# Editing a minibinder against the hydrolase MBMB1_1238

The target is the archaeal UPF0173 metal-dependent hydrolase MBMB1_1238.

Target sequence: MKIQWLGHSAFYISTDNQNLVIDPFMRENPSCPIDPEDLEVDVICVTHGHKDHFGDTIELAQKNKALVVCNHEHSLYLTQLGIETMGMNMGGTITIGDAKITMVNSIHSPDMDFLDTPCSGGSSCGFILQLDNGRKIYHAGDTGIFGDMKTVIKDIYQPDIALLPIGDRYTMGIHEASIAAQWLEPEVVIPMHYNTFPPIEQDAQQFKELVEKSTDTKVAVLKPGETYQE

Starting binder sequence: HATNRQILAAADWLEAVRDGRDVSPEARRRFAALAESFIRDPAFSDKQKAQIRKILAESRKPEDHHFSFAVRQLERVLRKKAAE

Folding the sequences together gives this model.
């Protein structure tokens, strides 16, 4: 299993059997070193409708004939475009191929601003991805810290790898994300959603030192385009 | 046992099914027959056969998007096989 950070909150997760992308903000992402034309994608997961997450979902879905996993409201919109979707909501789980995908809560403002005229697109979310190797990946999406990271995400789903925003201002900063890592107790945290734009500049090495001093969790600080292998 | 030409022809058919979003009973029957033939074919490794069995099981789930996903997965397996 390979976990490639495409910058911001975009992750390309590949196994022998299938390729998934989460929040594929690529063409307009100043950190992304990969052209969407170069991805082979089976499944696209979208946490919410902001342009910096929804990104190139329509292009990738149409080119690859990929399945989009998203909330109910996004699924209705995308189905009108002829895109195949598995619409779901927080607390639900679906299976597609070897991937078991659970939609979980996040605390964020979730309109669909990828449209020329933004509109409500339902609630924001995170995802728990359980792959064919049994490993569980938590992508938190955009979120503040919230108690259910401990009481639901940790206690029920027990993610092995957590992808946490640290950018501050619009999401958790380093302090809140370090507490989230302490609650989640994953094997690995990969920080995301930082240094893409000036308002969200952070020192990920400071985040790494803070987490690793207080927990057994390892922090993998990736460069955009870099792959974490398991 | 299947040749690279036969494998690529099957992959081209799967691409056409994908592009047309064909979920008809006829497409499903032909898909199943095709997958079953490759599962029995000595040209495919035990790992590849196990993968095709999972894809066939996915295609039999009740919702149409499971079949559409299986079509994509088998196309990819066959194109990778032919490139060996």
């Amino acid at each position: 299993m390979k976990i490639q950070w495409l910058g911001h909150s975009a992750f390309y997760i590949s196994t022998d059997n299938q390729n998934l992308v989460i929040d594929p903000f690529m063409r307009e992402n100043p950190s992304c070193p990969i052209d969407p034309e170069d991805l082979e994608v089976d499944v696209i997961c979208v946490t919410h409708g902001h342009k910096d997450h929804f990104g190139d979902t329509i292009e990738l879905a149409q080119k690859n004939k990929a399945l989009v996993v998203c909330n109910h409201e996004h699924s209705l919109y995308l189905t009108q475009l002829g895109i195949e979707t598995m619409g779901m909501n927080m607390g639900g789980t679906i299976t597609i191929g070897d991937a078991k995908i659970t939609m979980v809560n996040s605390i964020h403002s979730p309109d669909m601003d990828f449209l020329d005229t933004p509109c409500s697109g339902g609630s924001s979310c995170g995802f728990i991805l359980q792959l064919d190797n049994g490993r569980k990946i938590y992508h938190a999406g955009d979120t503040g810290i919230f108690g259910d990271m401990k009481t639901v995400i940790k206690d029920i789903y027990q993610p092995d790898i957590a992808l946490l925003p640290i950018g501050d201002r619009y999401t958790m900063g380093i302090h809140e994300a370090s507490i989230a890592a302490q609650w989640l107790e994953p094997e690995v945290v990969i920080p995301m959603h930082y240094n893409t734009f000036p308002p969200i500049e952070q020192d990920a090495q400071q985040f790494k030192e803070l987490v690793e001093k207080s927990t057994d969790t390892k922090v993998a600080v990736l460069k955009p385009g870099e792959t974490y292998q398991e | 046992h299947a040749t690279n030409r036969q494998i690529l022809a099957a992959a081209d058919w799967l691409e056409a099914v994908r592009d047309g979003r064909d979920v008809s009973p006829e497409a499903r029957r032909r898909f199943a027959a095709l997958a079953e033939s490759f599962i029995r074919d000595p040209a495919f490794s035990d790992k590849q056969k196990a993968q095709i069995r999972k894809i066939l099981a996915e295609s039999r789930k009740p919702e149409d998007h499971h079949f559409s996903f299986a079509v994509r997965q088998l196309e990819r397996v066959l194109r990778k096989k032919a490139a060996e």

All structures and binding outcomes here are computed predictions, not measurements.

## Arginine 76 to lysine

Changing arginine 76 to lysine in binder helix 4 is predicted to leave the stability of the complex about the same. Lysine keeps the salt bridge to target Asp42 but gives up contact with Glu40 and a hydrogen bond to the Asn17 backbone, so these appear dispensable. The starting design remains the parent, the best design so far.

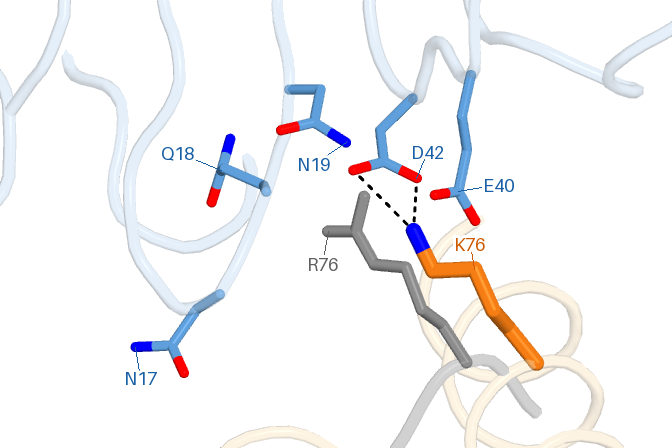
Arginine 76 (gray) to lysine (orange), with target residues including Asn17, Glu40 and Asp42 in blue. Dashes in these pictures mark polar contacts in a single prediction; the description keeps to bonds found in a majority of the models.

## Glutamate 58 to arginine

In helix 3, glutamate 58 to arginine makes little predicted difference, and the parent stays. Both residues hydrogen-bond to the backbone of target Gly97. Arginine adds a salt bridge to target Asp98, perhaps offset by a lost hydrogen bond between binder Ser68 and target Glu84.

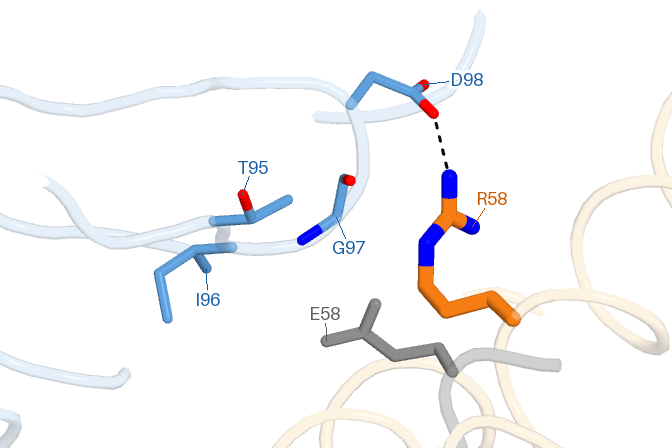
Glutamate 58 to arginine, beside target Gly97 and Asp98.

## Arginine 76 to tyrosine

Arginine 76 to tyrosine is predicted to destabilize the complex and is dropped. The mutant cannot be placed reliably, so its contacts are unknown. Unlike arginine or lysine, tyrosine offers target Asp42 no positive charge, a plausible cause.

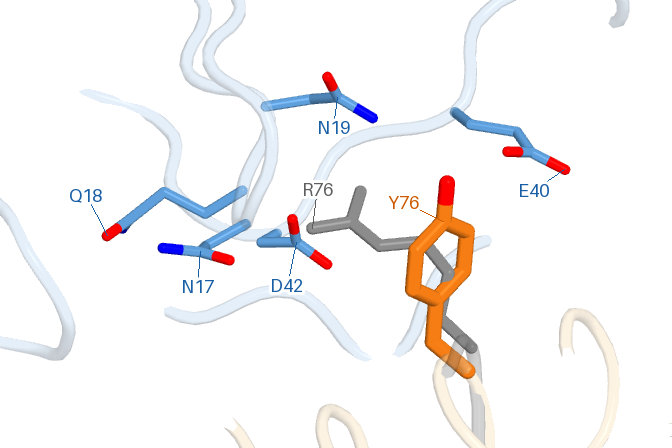
Arginine 76 to tyrosine, with target Asn17, Glu40 and Asp42.

## Arginine 72 to serine

Predicted stability holds steady with arginine 72 to serine, in helix 4, and the parent is retained. Arginine forms a salt bridge with target Asp42 and hydrogen bonds to the Val41 and Asn64 backbones, whereas serine only grazes target Lys65. The contacts do not explain why this loss is tolerated.

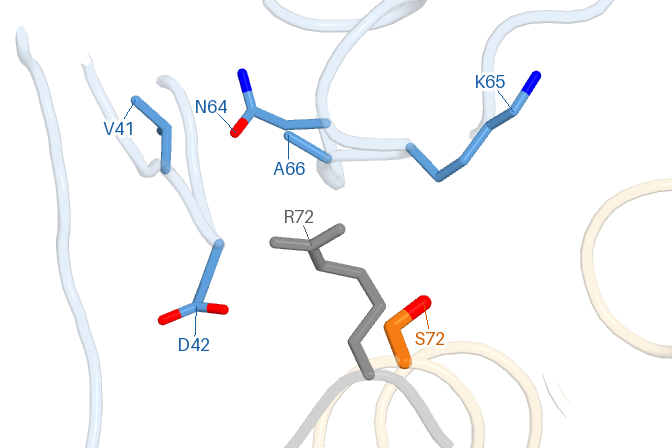
Arginine 72 to serine, near target Asp42, Asn64 and Lys65.

## Histidine 65 to glutamine

Histidine 65 to glutamine, in helix 4, is predicted to stabilize the complex, and this mutant becomes the parent. Histidine rests against target Met86. The more flexible glutamine keeps that contact, reaches target Leu67 and Glu84, and hydrogen-bonds to the Thr85 backbone. Binder Glu63 and His66 also settle against Met86, suggesting a closer fit along this target strand.

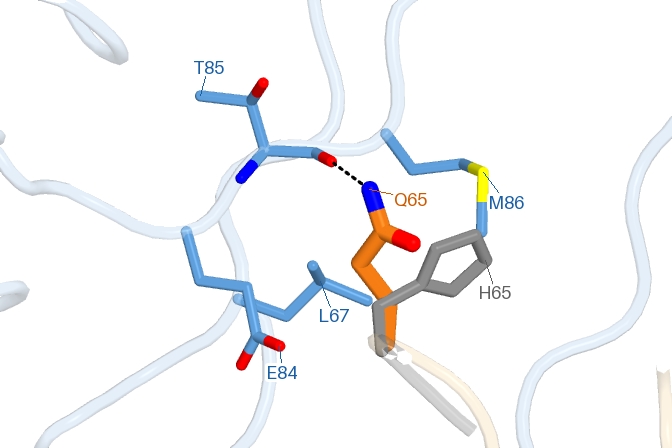
Histidine 65 to glutamine, with target Leu67, Glu84, Thr85 and Met86.

## Serine 68 to arginine and arginine 76 to lysine

Together, serine 68 to arginine and arginine 76 to lysine are predicted to stabilize the complex, and both helix 4 edits are carried forward. Arg68 replaces serine's hydrogen bond to target Glu84 with a salt bridge, and binder Arg21 pairs with the same carboxylate. Lys76 keeps the bridge to target Asp42. Since the lysine edit alone is neutral in the starting design, Arg68 probably supplies the gain, although it is not tested separately.

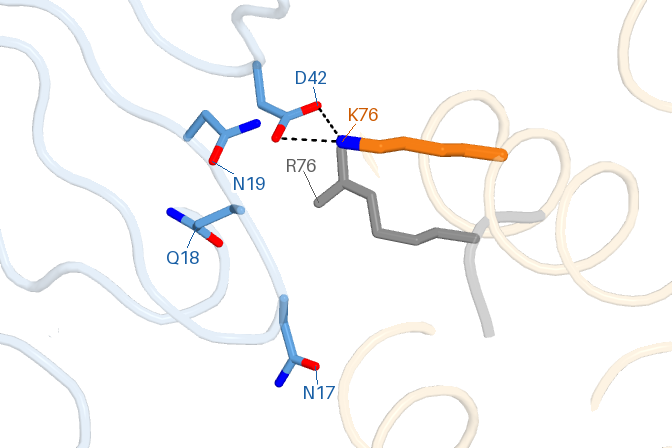
Arginine 76 to lysine, near target Asn17 and Asp42.

## Arginine 72 to tyrosine and glutamine 73 to phenylalanine

Combining arginine 72 to tyrosine with glutamine 73 to phenylalanine in helix 4 is predicted to destabilize the complex, so neither is kept. Tyr72 offers target Asp42 a hydrogen bond in place of a salt bridge, and position 73 shifts from that aspartate to target Gln18. Two rings may suit this polar patch poorly, but their effects cannot be separated.

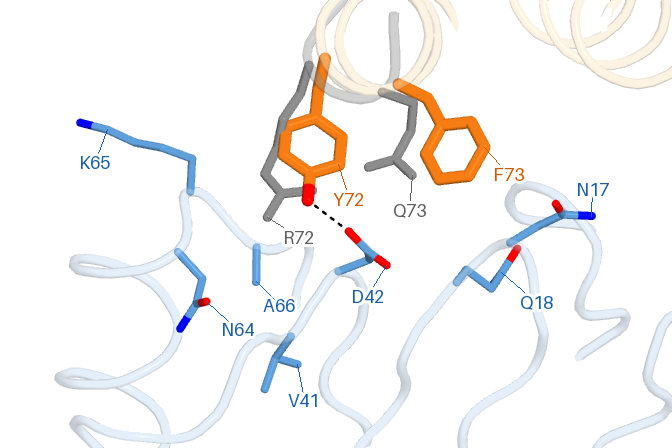
Arginine 72 to tyrosine and glutamine 73 to phenylalanine, with target Gln18, Asp42 and Lys65.

## Glutamate 58 to valine

The predicted effect of glutamate 58 to valine is to destabilize the complex, and the parent stands. Short, nonpolar valine loses the hydrogen bond to the backbone of target Gly97 and hardly reaches it. Glutamate and arginine both make that bond, so reach and hydrogen bonding seem more important here than charge.

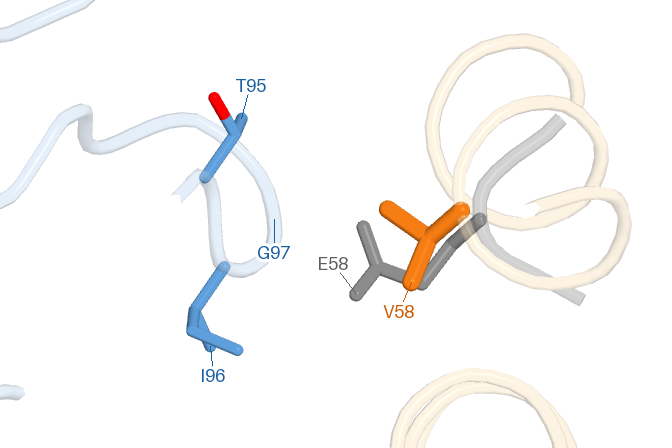
Glutamate 58 to valine, beside target Thr95, Ile96 and Gly97.

## Arginine 72 to leucine

With arginine 72 to leucine, the complex is predicted to be about as stable as before, and the edit is not adopted. Leucine still lies against target Lys65 but loses the backbone hydrogen bonds and the bridge to target Asp42, which gains a hydrogen bond from binder Gln73. As with serine, arginine's polar network appears to add little.

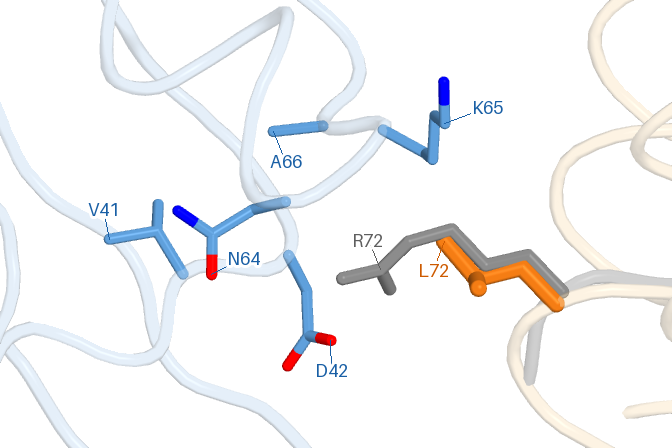
Arginine 72 to leucine, near target Asp42, Asn64 and Lys65.

## Lysine 47 to tyrosine and arginine 68 to glutamate

A mutant carrying lysine 47 to tyrosine, in helix 3, and arginine 68 to glutamate is predicted to destabilize the complex greatly and is discarded. Tyr47 trades a salt bridge with target Asp16 for a hydrogen bond to Asn17. Glu68 puts a negative charge beside target Glu84, turning attraction into likely repulsion. Either edit, or both, could be responsible.

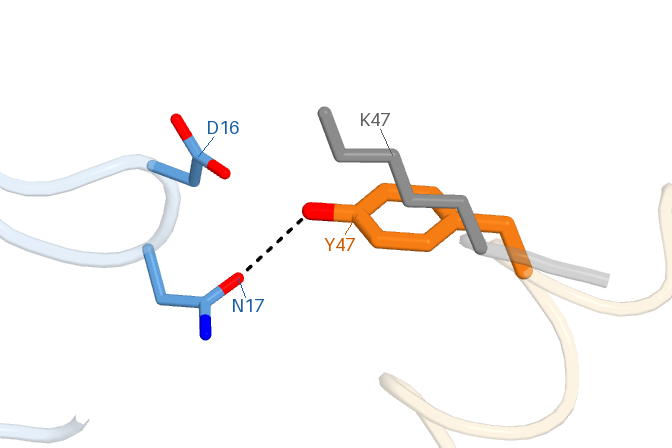
Lysine 47 to tyrosine, with target Asp16 and Asn17.

## Phenylalanine 69 to valine and arginine 72 to histidine

Pairing phenylalanine 69 to valine with arginine 72 to histidine is predicted to destabilize the complex severely, leaving the parent in place. In the parent, Phe69 extends from helix 4 to target Asp42 and the hydrophobic Val43, Leu67 and Ile96. The mutant yields no trustworthy arrangement to compare. Because position 72 tolerates serine and leucine, losing the phenyl ring is the likelier cause, though this remains an inference.

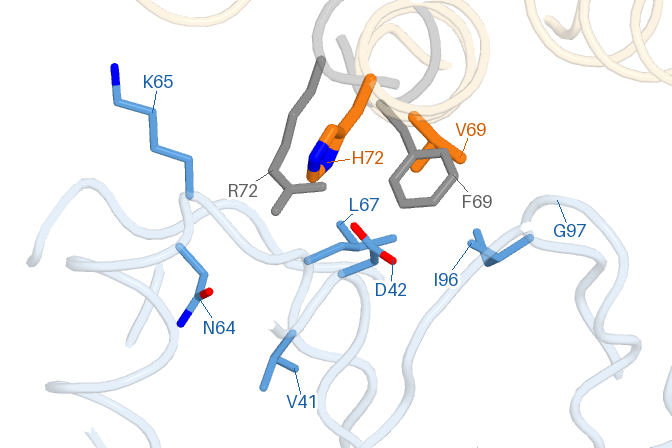
Phenylalanine 69 to valine and arginine 72 to histidine, with target Asp42, Lys65, Leu67 and Ile96.

## Glutamine 51 to histidine

Glutamine 51 to histidine, in helix 3, is predicted to stabilize the complex and joins the parent. Both side chains touch target Asn17, but histidine adds a hydrogen bond to it. That bond may contribute, as may a new one between binder Gln73 and target Asp42.

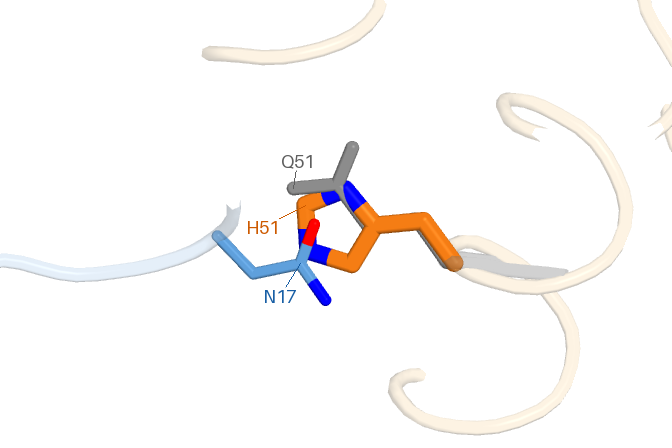
Glutamine 51 to histidine, beside target Asn17.

## Glutamate 63 to leucine

No appreciable change in stability is predicted for glutamate 63 to leucine, so the parent keeps glutamate in this loop. Leucine makes fuller contact with target Met86, as suits two nonpolar side chains. Meanwhile, binder Gln73 loses its hydrogen bond to target Asp42, possibly cancelling any benefit.

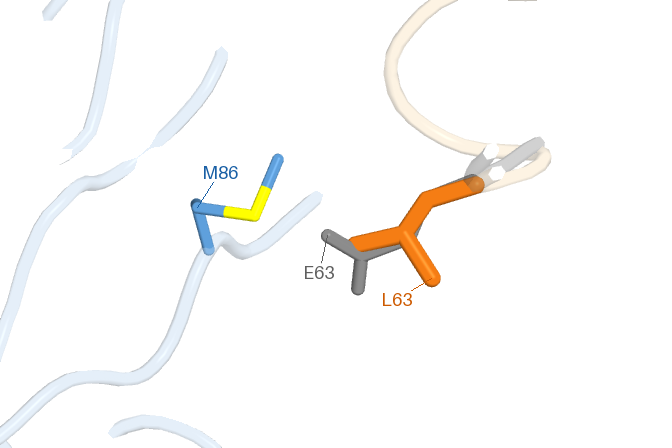
Glutamate 63 to leucine, beside target Met86.

## Phenylalanine 69 to tryptophan

Enlarging phenylalanine 69 to tryptophan is predicted to destabilize the complex, and the edit is set aside. On the target, the indole still meets Leu67 and Ile96 and adds Gly97, but leaves Asp42 and Val43. The site seems to select for shape as well as hydrophobicity.

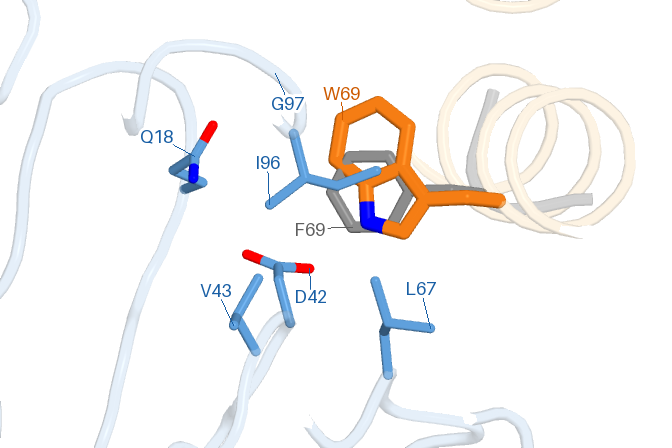
Phenylalanine 69 to tryptophan, among target Asp42, Val43, Leu67, Ile96 and Gly97.

## Arginine 18 to phenylalanine

In helix 1, arginine 18 to phenylalanine is predicted to stabilize the complex greatly, giving a new parent. Arginine holds a positive charge close to target Lys65, whereas the neutral ring lies against both Lys65 and Glu84. Binder Glu15 and Asp19 now form salt bridges with that lysine. Relieved repulsion and the new pairings probably outweigh the hydrogen bonds lost by binder His51 and Gln65.

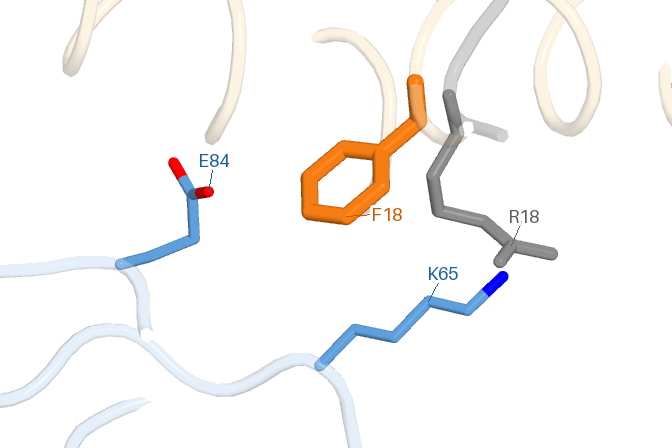
Arginine 18 to phenylalanine, with target Lys65 and Glu84.

## The resulting design

The best design overall carries Phe18, His51, Gln65, Arg68 and Lys76, and is predicted to form a far more stable complex than the starting binder.

Final binder sequence: HATNRQILAAADWLEAVFDGRDVSPEARRRFAALAESFIRDPAFSDKQKAHIRKILAESRKPEDQHFRFAVRQLEKVLRKKAAE

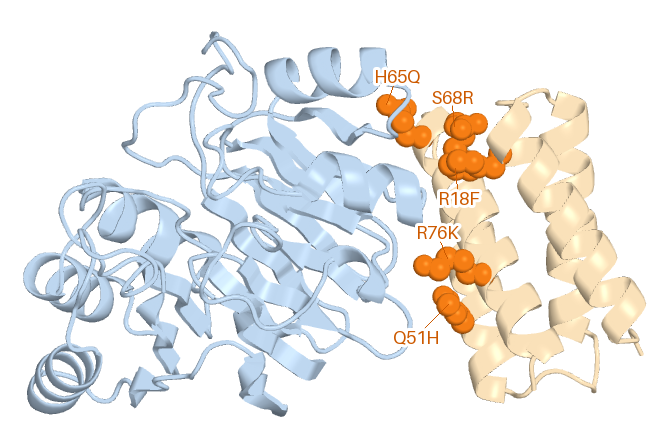
The whole final complex, with the target pale blue, the binder pale orange and side chains that differ from the start as orange spheres.

## What this target wants from a binder

The predictions favor a fitted hydrophobic contact surrounded by complementary charges. Binder Phe69 covers target Val43, Leu67 and Ile96, while positive side chains at binder positions 47, 54, 68 and 76 meet target Asp16, Asp98, Glu84 and Asp42, respectively. Target Lys65 is best served by phenylalanine at binder position 18, with acidic neighbors at 15 and 19.

Elsewhere on the binder, the predictions favor histidine at 51, glutamine at 65 and a long hydrogen-bonding side chain at 58. Positions 63 and 72 both tolerate leucine, and 72 also accepts serine.

They disfavor arginine at 18, valine at 58, tryptophan at 69 and tyrosine at 76. Three binder combinations are also best avoided, though tested only as pairs: Tyr72 with Phe73, Tyr47 with Glu68, and Val69 with His72.